# Fitting a nanobody to MutT

The starting design is a nanobody modelled against MutT, a NUDIX-family 8-oxo-dGTP pyrophosphatase from Actinomycetes.

Starting nanobody: QVQLQESGGGSVQAGGSLRLSCVASGSTLRIDAMDWYRQAPGKQRELVAGILSNGRTNYGDFVKGRFTISRDNAKNTVYLQMDSLKPEDTAVYYCAAKEYFFPYGSDRYWGHGTQVTVSS

Target: MTETPTDETPTELRTAVRVLPIDGDGRVLLLHGFDPARPAEPYWFTVGGGLEPGETPAEAAVRELAEEVGLAATPDRLVGPLAEATIEFWFDSVRYLQQQTYYAVRVAPDPITFAGQDAIEHASIDAYAWFSAAELAGTTDPVYPDDLADLLARAVAALA

Structure prediction before any mutation:
């Protein structure tokens, strides 16, 4: 038996971090992928993910770099927050409010590897690329976040 | 919320086998993937194997065909069959479940872990 709902809508709070790995030419690393249920709708996006219990955002950023793309960094080498955003979305009739924070880090020209990705990342992430601000403007597939070129400029300035 | 319970750990001589199980309960309708990780003392946690809801699998490079992940959909259970065990496989093995919220992110849930000890 269901009770009559209160006026309060159920809301799930999530915290996430995004990181911009920057190469020696001021380009940012992005991942290319898709929802496996919608493979015809691919997009470019930043490295990142949710925080684990007890992690700071900087620690989560370093962990995601290693897991998703095999790049090493330490939390003290990150610059940021470059930006903070709150994203509202609905998934399976649940409202989510996601606070996310952006960091950048200069990385050595080490090889990119997907070996640390989990099963769904292997199924949904099919490429990576390094982009200048100009190259971001020329992409065919959508790039997230929408203001990535502005974030990249801020990252390069903060790392100078 | 998803609750994960591992079992099947224990002690075994090098060259032996163990089969780990992980039972998922709670709100399991939204689980997109289940993975096994391991962590030895003083080392970083590393991916061992993963399996999607559709049966697609992946393995860490060190596995080299020695371990096999599988699932039983009727029981909401995933298994890790570990053969040809070596002392370096000694670790706590963790089950993880992942919900994906494309394109917004994902959530990962952890079990409590089960100890595997391989003696020479």
């Amino acid at each position: 038996m269901t009770e009559t709902p209160t006026d309060e809508t159920p809301t799930e709070l999530r915290t996430a971090v995004r990181v911009l790995p920057i190469d020696g030419d001021g380009r940012v690393l992005l991942l290319h992928g898709f929802d496996p249920a919608r493979p015809a709708e691919p997009y470019w996006f930043t490295v990142g993910g949710g925080l684990e219990p007890g992690e700071t955002p900087a620690e989560a950023a370093v962990r995601e770099l290693a897991e998703e793309v095999g790049l090493a960094a330490t939390p003290d080498r990150l610059v940021g927050p470059l930006a903070e955003a709150t994203i509202e979305f609905w998934f399976d009739s649940v409202r989510y409010l996601q606070q996310q924070t952006y960091y950048a880090v200069r990385v050595a020209p080490d090889p990119i590897t997907f070996a640390g990705q989990d099963a769904i990342e292997h199924a949904s992430i099919d490429a990576y690329a390094w982009f200048s601000a100009a190259e971001l403007a020329g992409t065919t597939d959508p790039v997230y976040p929408d203001d990535l070129a502005d974030l990249l400029a801020r990252a390069v300035a903060a790392l100078a | 919320q998803v609750q994960l319970q591992e079992s099947g750990g224990g002690s075994v001589q090098a060259g032996g086998s163990l089969r780990l199980s992980c039972v998922a309960s709670g709100s399991t309708l939204r689980i997109d993937a289940m993975d096994w990780y391991r962590q030895a003392p003083g080392k970083q946690r590393e991916l061992v194997a993963g399996i999607l809801s559709n049966g697609r699998t992946n393995y860490g490079d060190f596995v080299k065909g020695r371990f096999t992940i599988s699932r039983d959909n009727a029981k909401n259970t995933v298994y890790l069959q570990m053969d040809s065990l070596k002392p370096e496989d000694t670790a706590v093995y963790y089950c993880a479940a992942k919900e994906y919220f494309f394109p917004y992110g994902s959530d990962r849930y952890w079990g409590h872990g089960t100890q595997v000890t391989v003696s020479s």

Binding was never measured, so every structure and outcome here is a computed prediction. Numbering is sequential along each chain, not by an antibody scheme.

The binder's CDR3 supplies most of the interface, laying aromatic rings against the target, with charged residues on either side. CDR2 rests on the target helix spanning Ala119 to Ser124. Each design modifies the best so far, the incumbent, and is compared with it.

## The charges and rings of CDR3

Problem 1. What does K98E/D107N, in CDR3, do?

Solution. It is predicted to be very harmful. Binder Lys98 forms salt bridges with target Asp118 and Glu121, and binder Asp107 with target Arg14. With one charge reversed and the other removed, no reliable complex emerges. Repulsion at position 98 is plausible, but the changes cannot be separated.

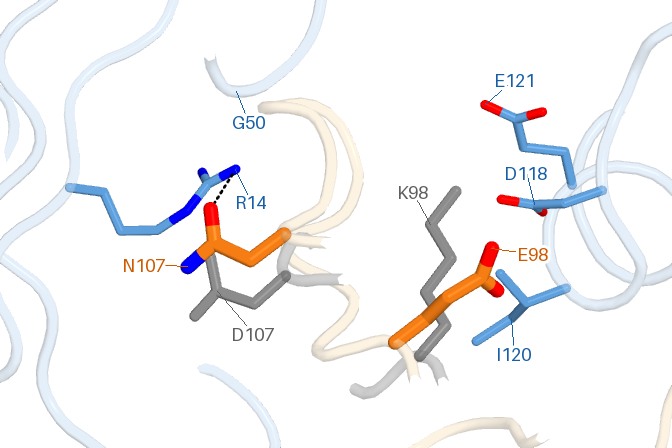
K98E/D107N near target Arg14, Asp118 and Glu121, with old side chains gray, new ones orange and target residues blue. The close-ups each come from a single predicted structure, whose polar contacts are dashed; the text counts only contacts that most of the models share.

Problem 2. How does L52F/P103D/R108D, spanning CDR2 and CDR3, fare?

Solution. Predicted affinity is far lower, and the binder's placement becomes uncertain. In the incumbent, Leu52 touches target Ala119 and Ile120, Pro103 meets target Tyr43, and Arg108 pairs with target Glu52 and Glu67. An aspartate facing those glutamates may be repelled.

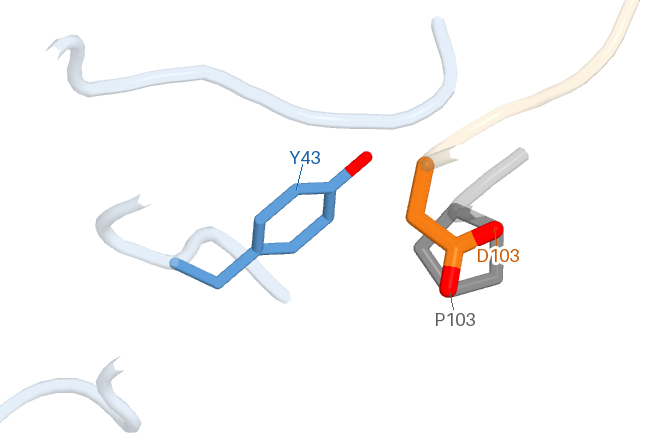
P103D, laid onto the earlier pose, beside target Tyr43.

Problem 3. What about R56T/F101L/R108K, in the same loops?

Solution. This is predicted to be severely damaging, leaving no dependable pose. Binder Arg56 normally lies against target Ala123, and binder Phe101 among target Arg14, Phe89, Phe91 and Tyr96. Leucine may fill that aromatic site poorly, while lysine at 108 keeps arginine's charge but lacks its broad hydrogen-bonding tip.

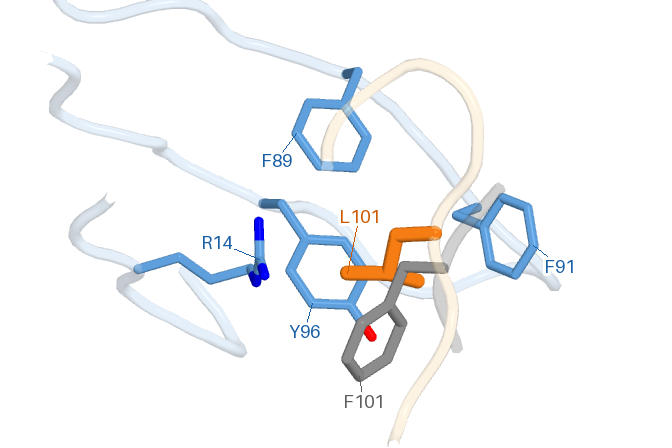
F101L among target Arg14, Phe89, Phe91 and Tyr96.

Problem 4. What follows from F102P/R108L in CDR3?

Solution. Much lower predicted affinity follows, with no convincing fit. Proline removes the binder ring that covers target Phe34, Asp35, Pro36, Ile120 and Ser124, and it constrains the backbone. Leucine cannot make the salt bridges of binder Arg108. Either loss could matter.

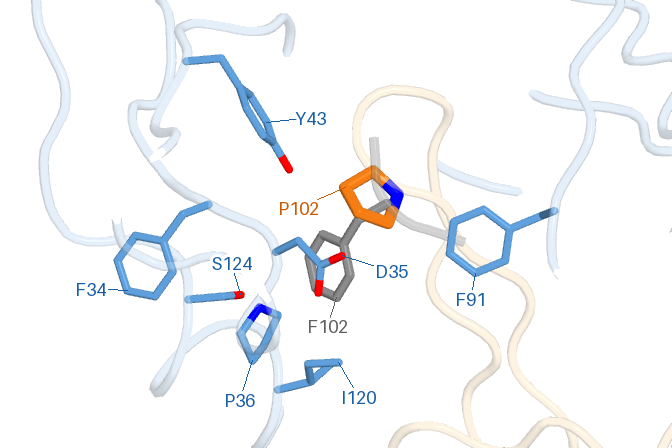
F102P near target Phe34, Asp35, Pro36, Ile120 and Ser124.

Problem 5. How does CDR3 take P103N/Y104W?

Solution. The pair is predicted to be very harmful. Binder Pro103 rests on target Tyr43, while binder Tyr104 lies against target Ile87 and Phe89 and hydrogen-bonds through its backbone to target Arg18 and Gln98. The design cannot be placed reliably, so a looser loop or an oversized ring is only a guess.

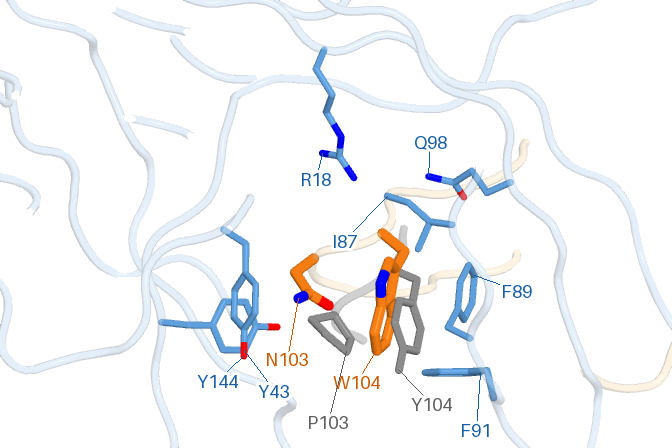
P103N/Y104W near target Arg18, Tyr43, Ile87, Phe89 and Gln98.

## CDR2, the target helix and nearby strands

Problem 6. What does L52I do in CDR2?

Solution. It is predicted to be helpful, and this design becomes the incumbent. Isoleucine touches target Ala119 and Ile120 just as leucine does. Elsewhere, binder Ala33 now reaches target Ile120, binder Arg56 hydrogen-bonds to the backbone of target His122, and binder Pro103 meets target Tyr144. Branching nearer the backbone may seat the binder more snugly.

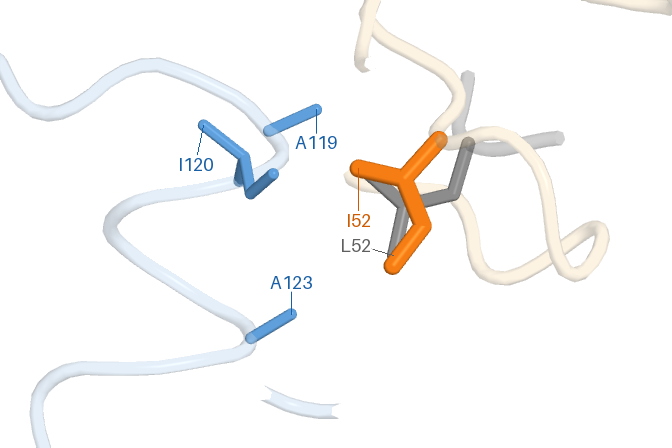
L52I beside target Ala119, Ile120 and Ala123.

Problem 7. How does P103I/G105N, in CDR3, compare?

Solution. Predicted affinity is lower. Binder Ile103 keeps target Tyr43, adds a backbone hydrogen bond to it, and trades target Tyr144 for Phe45, Ile120 and Ser124. Binder Asn105 reaches target Phe89 and Gln98, whereas glycine hardly engages anything. However, binder Phe102 loses target Asp35, Pro36 and Ile120, so the new contacts may displace more useful ones.

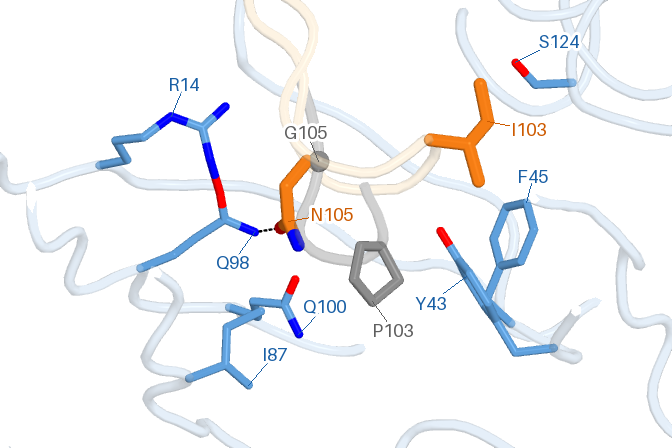
P103I/G105N near target Tyr43, Phe45, Gln98 and Ser124, with the old binder laid onto the new pose.

Problem 8. What happens with I51G/D107N, in CDR2 and CDR3?

Solution. It is predicted to be highly damaging. Binder position 51 only grazes target Ala119 either way, though glycine may loosen CDR2. At binder position 107, the salt bridge to target Arg14 gives way to a neutral hydrogen bond and packing. Binder Arg30 also loses its bridge to target Asp92, and binder Asp35 its hydrogen bond to target Ala119.

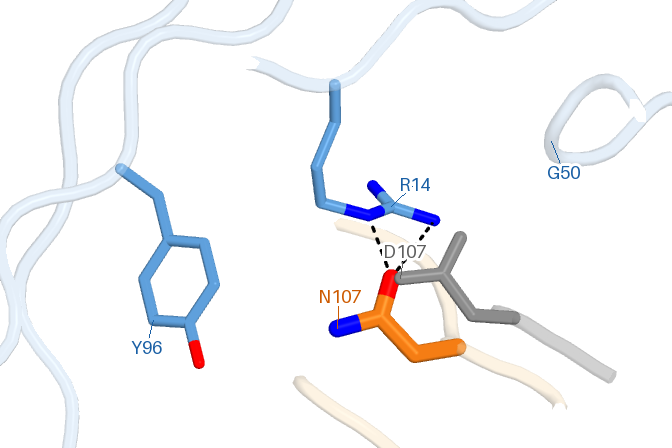
D107N near target Arg14, Gly50 and Tyr96.

## CDR3 between hydrophobic and acidic patches

Problem 9. What is the effect of R56E/Y100F/R108N, across CDR2 and CDR3?

Solution. Predicted affinity is higher, and all three changes carry forward. Binder Phe100 spreads from target Ile120 onto target Asp35, Pro36 and Ser124. Binder Glu56 gives up the hydrogen bond to target His122. Binder Asn108 surrenders the bridges to target Glu52 and Glu67, but Arg45 of the binder framework takes them over. This design alone cannot assign credit.

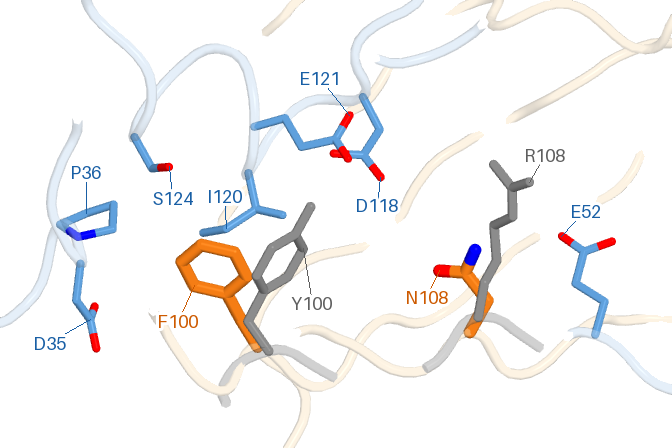
Y100F/R108N near target Asp35, Pro36, Glu52, Ile120 and Ser124.

Problem 10. What does F100Y do by itself?

Solution. Restoring the hydroxyl is predicted to be very harmful. Binder Tyr100 hydrogen-bonds to target Asp118 and keeps target Ile120, but leaves target Asp35, Pro36 and Ser124. This isolates a preference for phenylalanine in this background, probably because broader packing outweighs the polar contact.

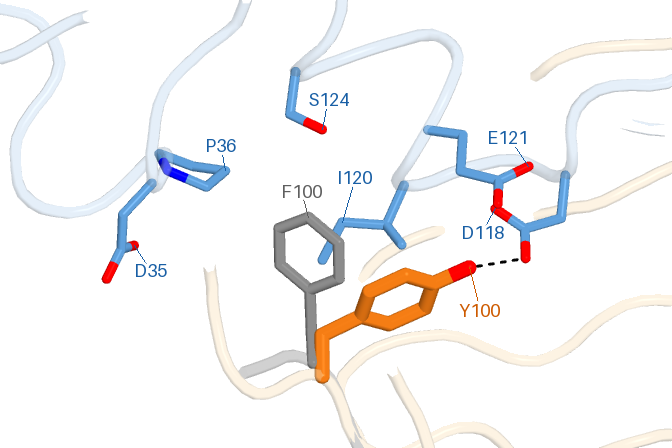
F100Y near target Asp35, Pro36, Asp118, Ile120 and Ser124.

Problem 11. How does P103W/N108R, in CDR3, fare?

Solution. It is predicted to be advantageous and becomes the incumbent. Binder Trp103 retains proline's contacts with target Arg18, Tyr43 and Tyr144, and its large ring adds target Phe45. Binder Arg108 reclaims target Glu52 and Glu67 from binder Arg45, and binder Lys98 recovers a bridge to target Glu121. Aromatic packing and charge pairing may both contribute.

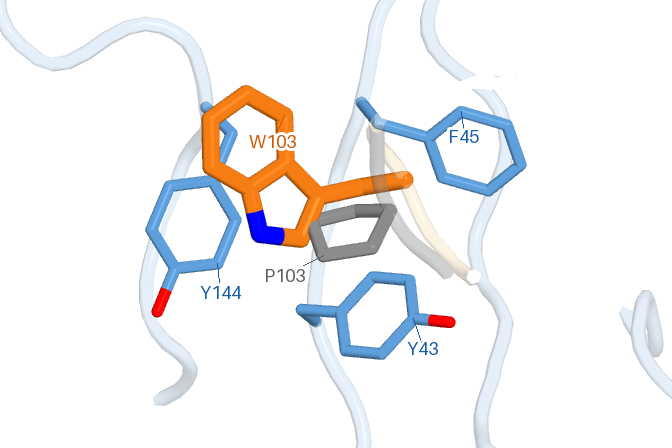
P103W among target Tyr43, Phe45 and Tyr144.

## Loop flanks and the aromatic centre

Problem 12. What comes of G50P/D107S/R108K, in CDR2 and CDR3?

Solution. Predicted affinity is much lower, without a trustworthy pose. Binder Gly50 only brushes target Ala119, but proline could distort the backbone there. Serine removes the charge facing target Arg14, and lysine reshapes the one facing target Glu52 and Glu67.

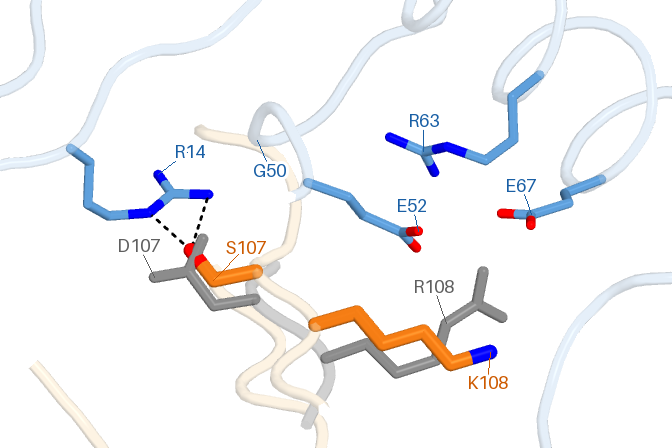
D107S/R108K near target Arg14, Glu52, Arg63 and Glu67.

Problem 13. And A33P/S106M, in CDR1 and CDR3?

Solution. The pair is predicted to be severely damaging. In the incumbent, Ala33 touches target Ile120, and Ser106 makes backbone hydrogen bonds with target Arg14 and Gly50. Such close approaches may suit small residues, but no credible complex emerges to confirm this.

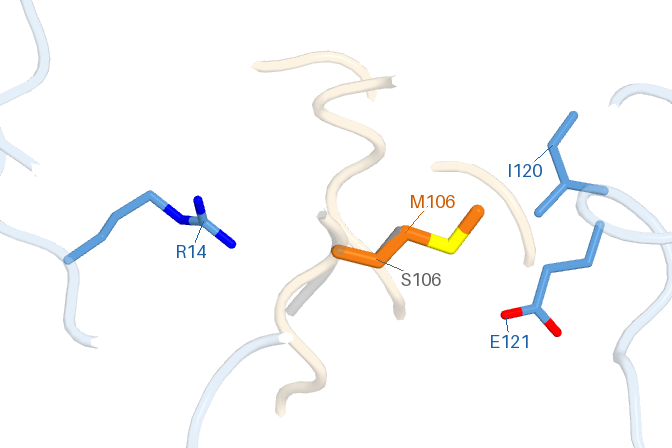
S106M with target Arg14, Ile120 and Glu121.

Problem 14. What does D35T/F100L/W103R do to those loops?

Solution. It is predicted to be very harmful. Binder Thr35 removes a like charge near target Asp118 but loses the hydrogen bond to target Ala119. Binder Leu100 keeps target Ile120 while losing target Ser124, and CDR2 sheds contacts with target Pro36, Gln117 and Ala123. Binder Arg103 meets the same partners as tryptophan, so contacts do not reveal its part.

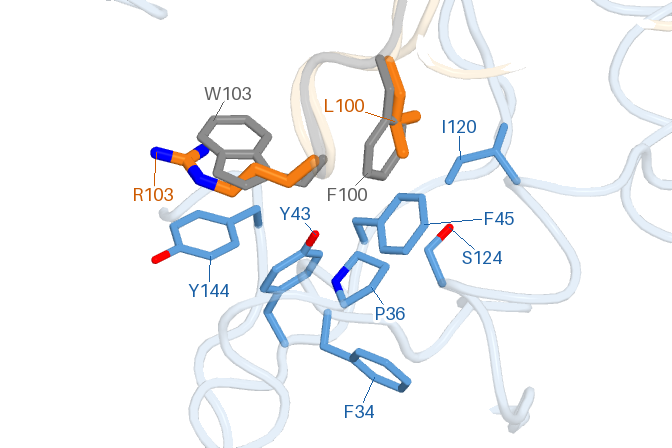
F100L/W103R near target Tyr43, Phe45, Ile120, Ser124 and Tyr144.

Problem 15. How does N58L/S106W, in CDR2 and CDR3, compare?

Solution. Its predicted affinity is lower. Binder Leu58 adds packing against target Asp118 but cannot hydrogen-bond to the backbone of target Gln117 as asparagine does. Binder Trp106 covers target Gly49, Gly50 and Glu64, yet loses the backbone pairing with target Gly50. The extra packing apparently does not repay the lost hydrogen bonds.

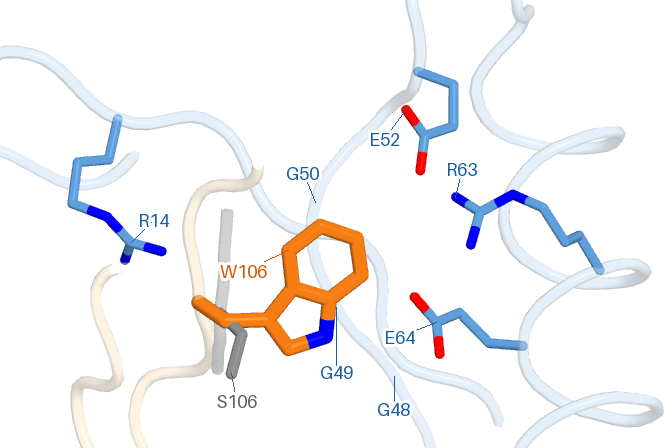
S106W near target Arg14, Gly49, Gly50 and Glu64.

Problem 16. What results from F100V/F101L/R108I in CDR3?

Solution. The combination is predicted to be highly damaging, and the pose is unresolved. It removes the binder rings lying against target Ile120 and the target's Phe89, Phe91 and Tyr96 cluster, along with the charge facing target Glu52 and Glu67. Smaller aliphatic side chains probably replace these poorly, though their separate effects are unknown.

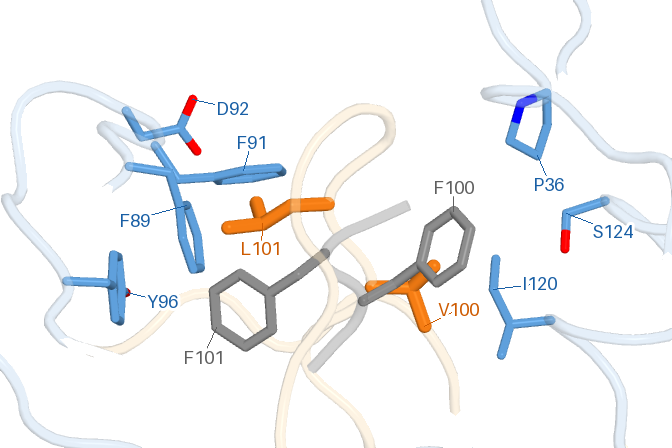
F100V/F101L, laid onto the earlier pose, near target Phe89, Phe91, Tyr96 and Ile120.

## The whole interface

Design 11 is the best overall, with far higher predicted affinity than the start. It carries L52I/R56E/Y100F/P103W, with binder position 108 back at arginine.

Final nanobody: QVQLQESGGGSVQAGGSLRLSCVASGSTLRIDAMDWYRQAPGKQRELVAGIISNGETNYGDFVKGRFTISRDNAKNTVYLQMDSLKPEDTAVYYCAAKEFFFWYGSDRYWGHGTQVTVSS

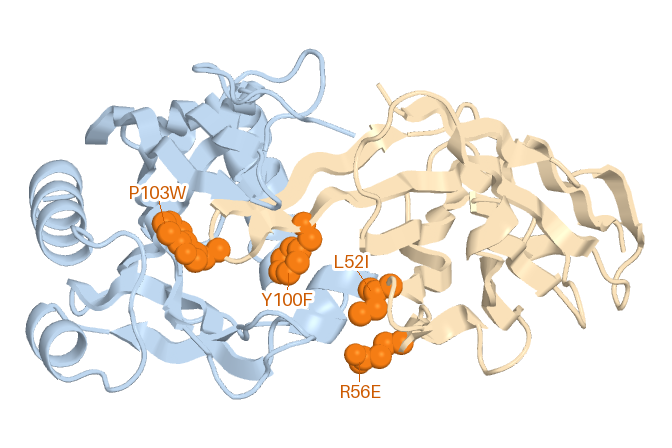
The final complex, with the target pale blue, the binder pale orange and the side chains of L52I/R56E/Y100F/P103W as orange spheres.

The predictions favor an aromatic CDR3: Phe100 against the target helix, Phe101 and Tyr104 around target Phe89, Phe102 at target Asp35 and Phe91, and Trp103 among target Tyr43, Phe45 and Tyr144. In CDR2 they favor the branched Ile52 against the same helix. Only binder Ile52 and Phe100 are supported by single changes; the other preferences are inferred from combinations.

Around that core, the predictions favor complementary charges: binder Lys98 for target Asp118 and Glu121, binder Asp107 for target Arg14, and an arginine for target Glu52 and Glu67, supplied by binder Arg108 or, in its absence, sometimes Arg45. They also favor keeping the small polar residues Asn58 and Ser106 in the binder. They argue against reversing those charges, shrinking the rings, restoring the hydroxyl at position 100, putting proline at the loop flanks, and adding bulk at the expense of backbone hydrogen bonds.